Q: The target is a CsbD family protein from Chloroflexota, with this sequence: MADHSLRDRIQGDWKQLSGSVHHEWSKLTRDDVGQIKGNVEILAGKIQERYSVTEAEASKQIEQWISTFQAYKAKQTNSDPSSES

The starting binder is an antibody Fv: VH: DVQLQESGPSLVKPSQTLSLTCSVTGDSISDDNMSWIRKFPGNRLEYMGYVELDGDAFYNPSLKSRISITRDTSKNQYYLDLNSVTTEDTATYYCANGKGEYWGQGTLVTVSA VL: DIVLTQSPATLSVTPGNSVSLSCRASQSVDFALHWYQQKSHESPRLLIKYIAPRESGIPSRFRGRGRGTRFRLSINSVETEDFGMYFCQQFMDDEETFGGGTKLEIK

A model of the two together, with the target as the first chain:
């Protein structure tokens, strides 16, 4: 079962995250992605099914993906990329 | 041991159908969504579309009236058909997996009378 | 439709110097932006996923950054094997798009 912290993070940002799911996991179809609706347990289940991986491995992949997005969001509030040389 | 390889004619006449095959080796990507991309002589890349494991395909709107992307899972092959070609379709054609991790070597197709 | 505009079109540099390549999107692509390198007579090679993380085997001299609609790829201390084309790619809508590319060439 996915971590509760992970569930909250994906649900809170699902509108933005859903656009990249299909490309992050290229074995998922558009119909697969449409069924997730921010539910991390469903996403993890689709990954397990399509990639034949454990729940622990699916959760690890989801954690890495969410962490990348959240690092991006944090930078949107802090600095302007054009200010670097 | 993943390999993608494009094959098909290198010369096609205007108004004909361009037909290409992508042959895929490697169990890790056999069920991946597969894309076609082309590179024009001026180095511009154009994403053409992709096909899902269930056979549903999605196309660049600029090509939608004349493109078809299909697959044969028993042969692990993917196909591009582009109808009614003109000289503006001269390009190097690539197949790639959906994440863009693996690309074929590309095949140059020239459309000329 | 999301348009990616890359600048400059061509960038001439002496090996050892550093460069920064620009990619601007016509609307937000969130973090769904990749960078590709394509050397002469080769297929495109994925360098950077999701704005900043480097793919396995990509040297640390390549750095991606960006926010909103403005993205950059920096190459610190350019090496001779770095010359070629660089493309940004977005995948936020049903059709993916590439930028027009920047050609990095020896000065």
């Amino acid at each position: 079962m996915a971590d509760h912290s992970l569930r909250d993070r994906i649900q809170g940002d699902w509108k933005q995250l859903s656009g990249s799911v299909h490309h992050e996991w290229s074995k998922l179809t558009r119909d697969d992605v449409g069924q997730i609706k921010g539910n991390v347990e469903i996403l993890a289940g689709k990954i397990q099914e399509r990639y034949s991986v454990t729940e622990a491995e699916a959760s690890k992949q989801i954690e890495q993906w969410i962490s990348t997005f959240q690092a991006y969001k944090a930078k949107q509030t802090n600095s302007d990329p054009s200010s670097e040389s | 041991d993943v390999q993608l390889q494009e094959s098909g004619p290198s010369l096609v006449k205007p108004s004909q159908t361009l037909s290409l095959t992508c042959s895929v080796t490697g169990d890790s990507i056999s069920d991946d969504n597969m894309s076609w991309i082309r590179k024009f002589p001026g180095n511009r890349l154009e994403y053409m579309g992709y096909v899902e494991l269930d056979g549903d395909a999605f196309y660049n709107p600029s090509l939608k009236s004349r493109i078809s992307i299909t697959r044969d899972t028993s042969k692990n092959q993917y196909y591009l058909d582009l109808n009614s070609v003109t000289t503006e379709d001269t390009a190097t054609y690539y197949c790639a997996n959906g994440k863009g991790e693996y690309w074929g070597q590309g095949t140059l197709v020239t459309v000329s009378a | 439709d999301i348009v990616l505009t890359q600048s400059p079109a061509t960038l001439s540099v002496t090996p050892g110097n550093s460069v920064s390549l620009s990619c601007r999107a016509s609307q937000s692509v969130d973090f769904a932006l990749h960078w590709y390198q394509q050397k002469s007579h080769e297929s495109p090679r994925l360098l950077i996923k999701y704005i900043a993380p480097r793919e396995s085997g990509i040297p640390s001299r390549f750095r991606g950054r960006g926010r909103g609609t403005r993205f950059r790829l920096s190459i610190n201390s350019v090496e001779t094997e770095d010359f070629g084309m660089y493309f940004c790619q977005q995948f936020m809508d049903d059709e993916e798009t590439f930028g027009g590319g920047t050609k990095l060439e020896i000065k």

Where does it sit?

A: It spans target helices and the loop from S26 to T29. The heavy chain meets that loop, H22 and R30, while the light chain covers S20, H23, E24 and a largely aromatic patch of W65, T68, F69 and Y72. Antibody residues are marked heavy or light and numbered sequentially along each chain; unmarked residues are the target's. All structures and outcomes here are predicted, with no measurements behind them.

Q: What does the first trial, heavy D32L + light S28A, do?

A: It is predicted to diminish binding. Leucine cannot keep heavy D32's hydrogen bond to S26 or salt bridge with K27, and nearby backbone hydrogen bonds also go. Light 28 has no steady contact either way. The start remains the running best.

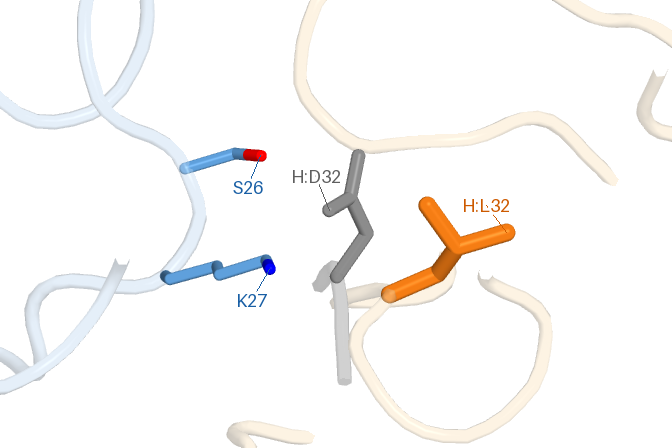
Heavy D32L beside S26 and K27, with the old side chain gray, the new one orange and target residues blue. These views use one predicted model apiece and draw its polar contacts as dashes; the description keeps to bonds found in a majority of the models.

Q: What about heavy F58Y + heavy K99R + light Y50H?

A: Predicted affinity is about the same, so nothing is kept. Heavy R99 gains a salt bridge with E24, and heavy 58 still rests against R30. Light 50 trades E24, W65 and T68 for S20, so gains and losses may cancel.

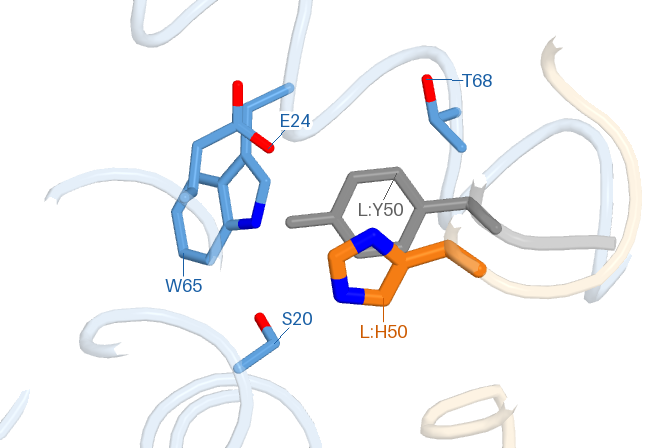
Light Y50H with S20, E24, W65 and T68.

Q: And heavy D32E + light M92A?

A: This pair comes out ahead in the prediction and becomes the running best. The longer heavy E32 lies against S26 and K27 in place of aspartate's polar bonds, light A92 grazes G19, and light F31 gains L17. Neither mutation can be credited alone.

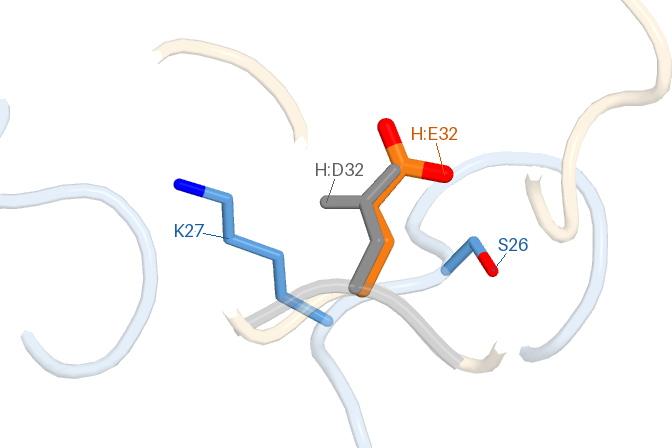
Heavy D32E beside S26 and K27.

Q: On that design, how does heavy N33Y + heavy E52Q + light A52D fare?

A: Predicted affinity is higher, and all three join the running best. Heavy Y33 gives up asparagine's side-chain hydrogen bonds to the loop but keeps the backbone pairing with S26 and lays its ring against H22 and H23. Heavy Q52 adds a hydrogen bond to H22, and light D52 a salt bridge with K75.

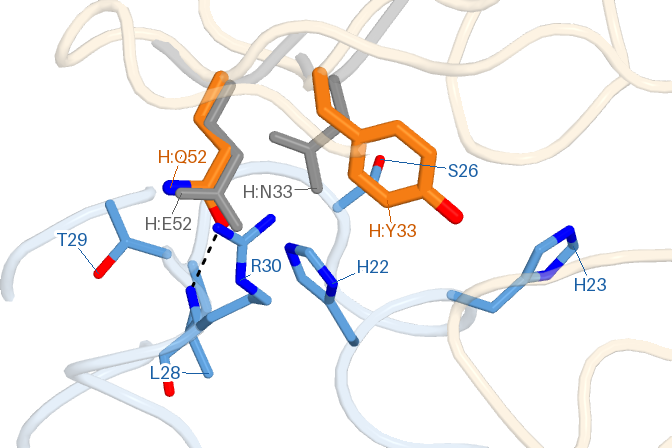
Heavy N33Y + heavy E52Q with H22, H23, S26, T29 and R30.

Q: What happens with heavy Y33V + light K49H + light A92S?

A: It falls far behind in the prediction. Heavy V33 touches S26 but loses both histidines and the backbone pairing. Contacts at the two light positions are unchanged, so the missing ring is a plausible cause.

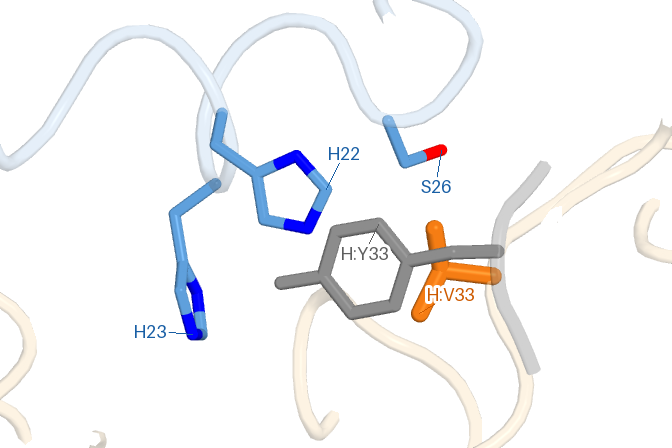
Heavy Y33V with H22, H23 and S26.

Q: And heavy E32W + heavy Y50K + heavy K99Y?

A: Predicted affinity is much lower. In the running best, heavy E32 hydrogen-bonds to S26 and heavy Y50 to R30, while heavy K99 only brushes the target. The variant cannot be placed reliably, so its contacts offer no explanation.

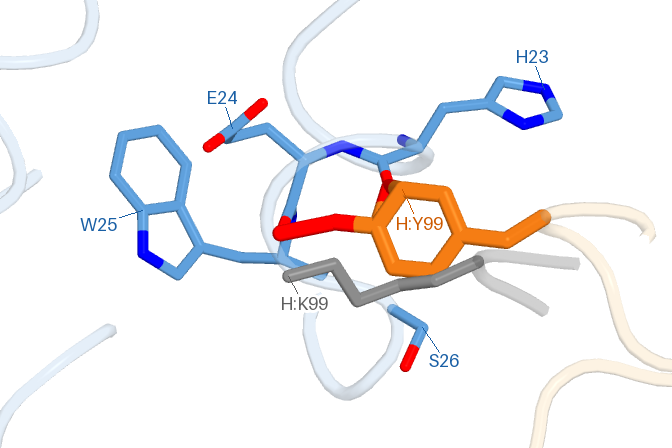
Heavy K99Y near H23, E24, W25 and S26.

Q: How about light D30W + light Y50V?

A: These are predicted to diminish binding sharply. Light W30 spreads over D13, Q16, L17 and F69, but the small light V50 loses tyrosine's hydrogen bond to E24 and its contact with T68. Several heavy-chain contacts also go, and the added surface apparently cannot compensate.

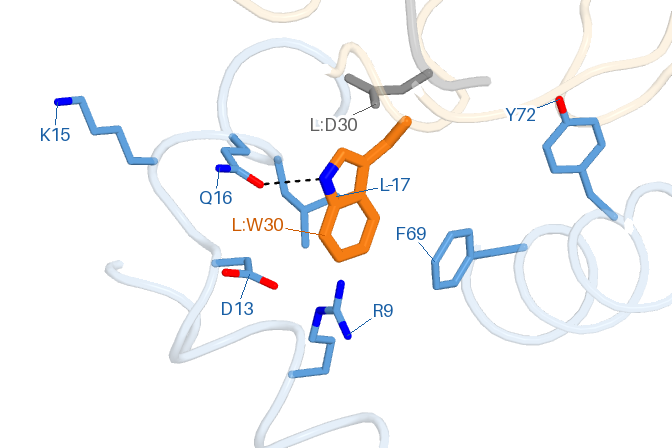
Light D30W with D13, Q16, L17, F69 and Y72.

Q: What does heavy Y33F + heavy Y50E + light D94E do?

A: It comes out far behind in the prediction. Heavy F33 keeps tyrosine's contacts, heavy E50 bonds to H22 and forms a salt bridge with R30, and light 94 stays marginal. Those contacts hardly explain the drop, but the antibody shifts, and light-chain packing against T68 and E24 is lost.

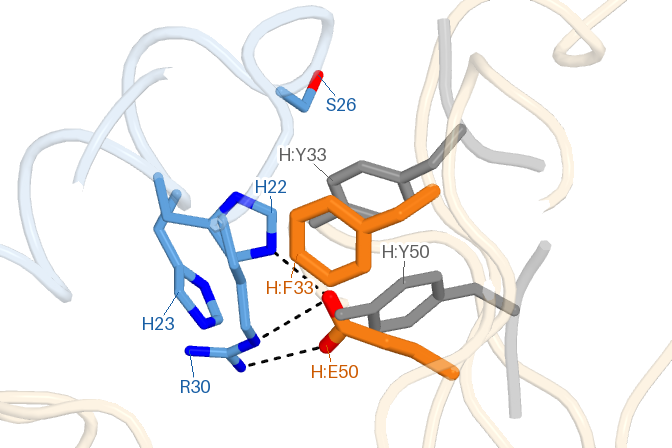
Heavy Y33F + heavy Y50E with H22, H23, S26 and R30.

Q: And heavy Y50R + light F31Y + light D52S?

A: Predicted affinity is far lower. Heavy R50 loses the bond to R30, perhaps through charge repulsion, and light S52 loses the K75 salt bridge. The antibody shifts, with light Y31 leaving L17, S20, W65 and T68 and reaching K73.

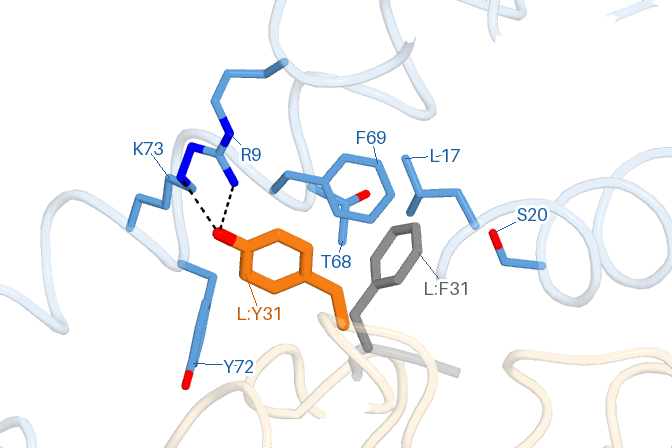
Light F31Y with L17, S20, T68, F69, Y72 and K73.

Q: What about heavy D31S + heavy F58Y + light F31Y?

A: This trial also lands far behind in the prediction. Heavy 31 still touches K27, and heavy 58 loses only a faint contact with R30. Light Y31 again lets go of L17, S20 and W65, suggesting that an added hydroxyl fits poorly in this mostly nonpolar patch.

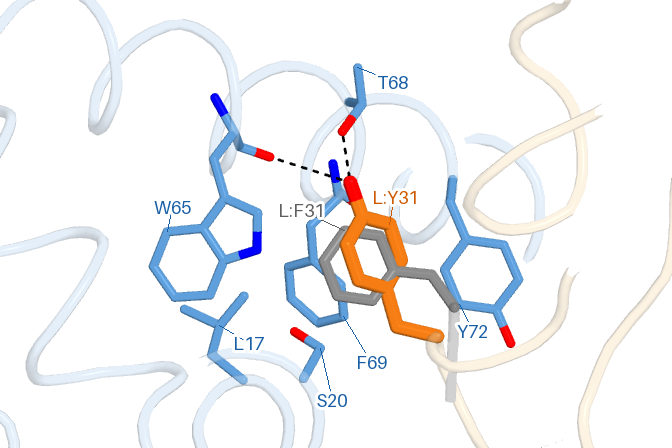
Light F31Y with L17, S20, W65, T68, F69 and Y72.

Q: How does heavy E32A + heavy F58L + light K49G fare?

A: It is predicted to diminish binding greatly. Heavy A32 loses the S26 hydrogen bond and the K27 contact, although heavy L58 settles against R30 and hydrogen bonds appear elsewhere. Light 49 has no steady target contact, but glycine there might loosen the framework.

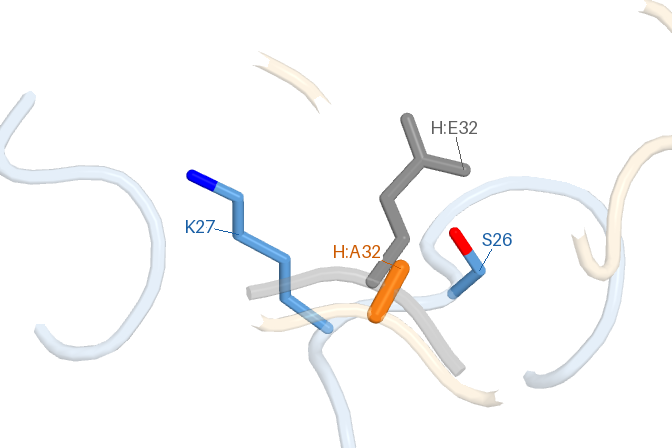
Heavy E32A beside S26 and K27.

Q: And heavy S28G + heavy Y33E?

A: The pair has much lower predicted affinity. Heavy G28 loses a backbone hydrogen bond to K27. Heavy E33 keeps the S26 pairing and hydrogen-bonds to H22, which may be a poor exchange for a ring covering both histidines.

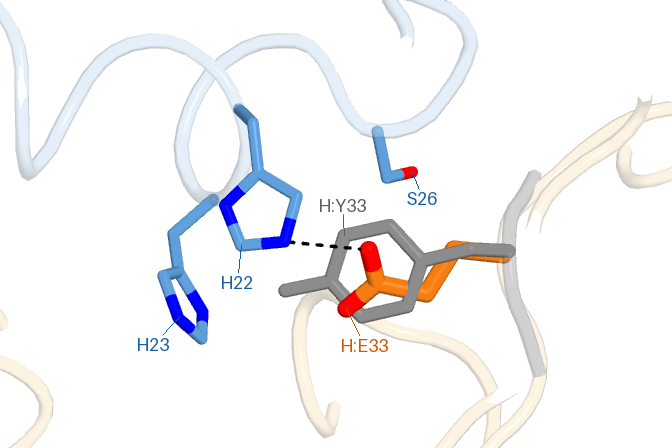
Heavy Y33E with H22, H23 and S26.

Q: What happens with heavy E32H + light F31H?

A: In the prediction, it comes out far behind. Heavy H32 only skims S26 and leaves K27. Light H31 hydrogen-bonds to S20 but loses L17, W65 and T68, as might be expected of a smaller, more polar ring.

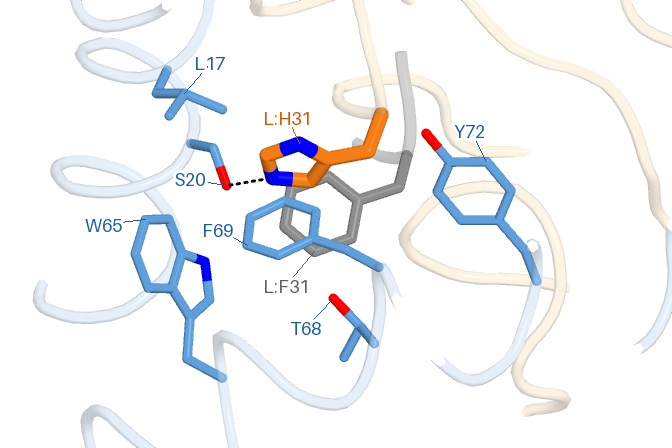
Light F31H with L17, S20, W65, T68, F69 and Y72.

Q: And heavy E32R + heavy Y33E + heavy D54E?

A: Together they are predicted to diminish binding severely. No dependable arrangement emerges, so the new contacts are unknown. A positive charge near K27 and the loss of the ring at H22 and H23 are possible reasons; heavy D54 only grazes T29 beforehand.

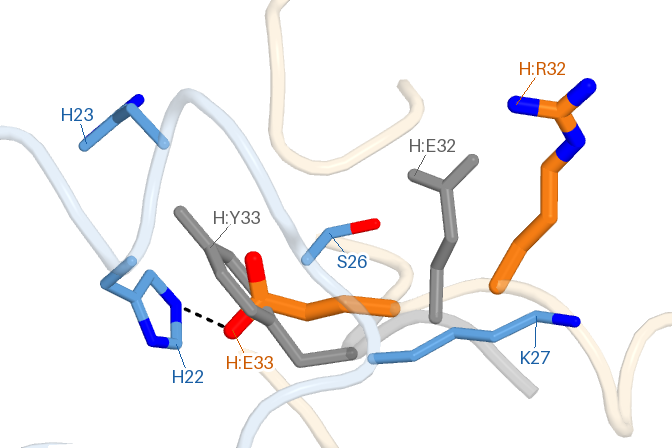
Heavy Y33E + heavy E32R near H22, H23, S26 and K27.

Q: How about heavy D56S + light F31L + light I51V?

A: Predicted affinity is lower, so the running best stands. Light L31 keeps F69 and Y72 and reaches K73 but loses L17, S20, W65 and T68, suggesting that being nonpolar is not enough. Light V51 still touches Y72, and heavy S56 loses a faint R30 contact.

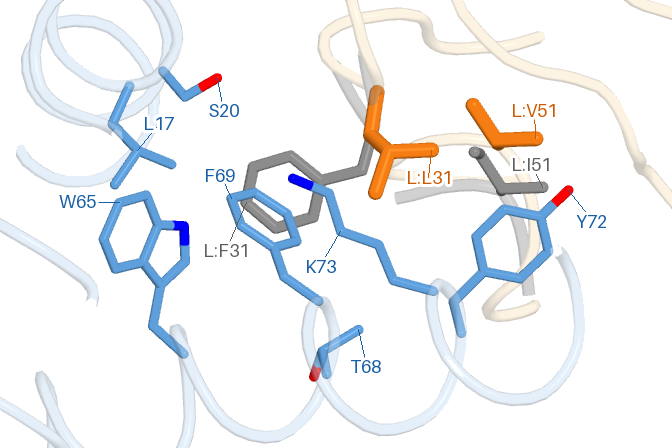
Light F31L + light I51V with L17, W65, F69, Y72 and K73.

Q: What does heavy L53P + light P53I + light F91V do?

A: It is predicted to boost binding and becomes the running best. Light I53 packs against T68, which proline only brushes, and heavy P53 grazes K27. Light V91 keeps H23 but releases S20. Some other light-chain contacts go, while heavy Y33 and heavy Y50 gain hydrogen bonds to H23 and H22, respectively. The fit around the histidines may improve, though no single mutation is isolated.

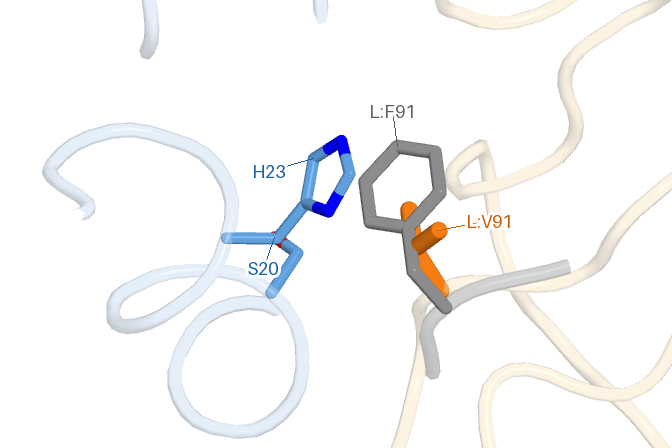
Light F91V beside S20 and H23.

Q: Which design is best overall?

A: That one, with predicted affinity far higher than the start's and a confidently modelled interface. It carries heavy D32E + heavy N33Y + heavy E52Q + heavy L53P + light A52D + light P53I + light F91V + light M92A.

Its sequence is: VH: DVQLQESGPSLVKPSQTLSLTCSVTGDSISDEYMSWIRKFPGNRLEYMGYVQPDGDAFYNPSLKSRISITRDTSKNQYYLDLNSVTTEDTATYYCANGKGEYWGQGTLVTVSA VL: DIVLTQSPATLSVTPGNSVSLSCRASQSVDFALHWYQQKSHESPRLLIKYIDIRESGIPSRFRGRGRGTRFRLSINSVETEDFGMYFCQQVADDEETFGGGTKLEIK

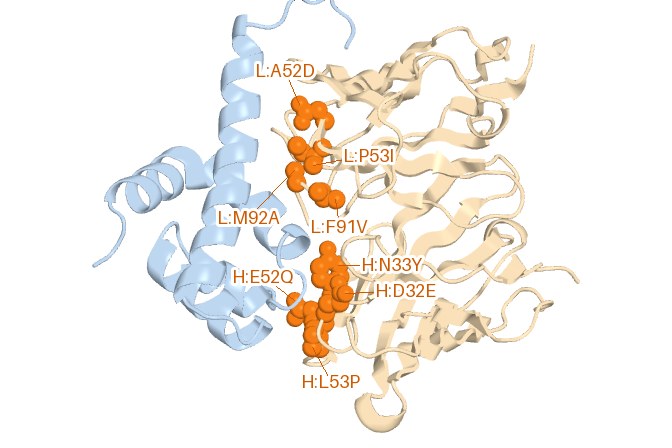
The whole final complex, with the target pale blue, the binder pale orange and side chains that differ from the start as orange spheres.

Q: What does this target want from a binder?

A: The predictions favor aromatic rings at two patches. Around H22, H23 and R30, they favor tyrosines at heavy 33 and heavy 50, which both pack and hydrogen-bond, supported by heavy Q52. Around L17, W65, T68, F69 and Y72, they favor phenylalanine at light 31, with light Y50 alongside bonding to E24. The favored design also sets heavy E32 against S26 and K27, acidic light D52 against K75, and the branched nonpolar light I53 and light V91 against T68 and H23.

They disfavor valine or glutamate at heavy 33, charged residues at heavy 50, loss of the acid at heavy 32, and tyrosine, histidine or leucine at light 31. Because the mutations come in groups, each preference is an inference. In these predictions, a new polar bond or a larger side chain is no guarantee of a gain when existing packing is lost.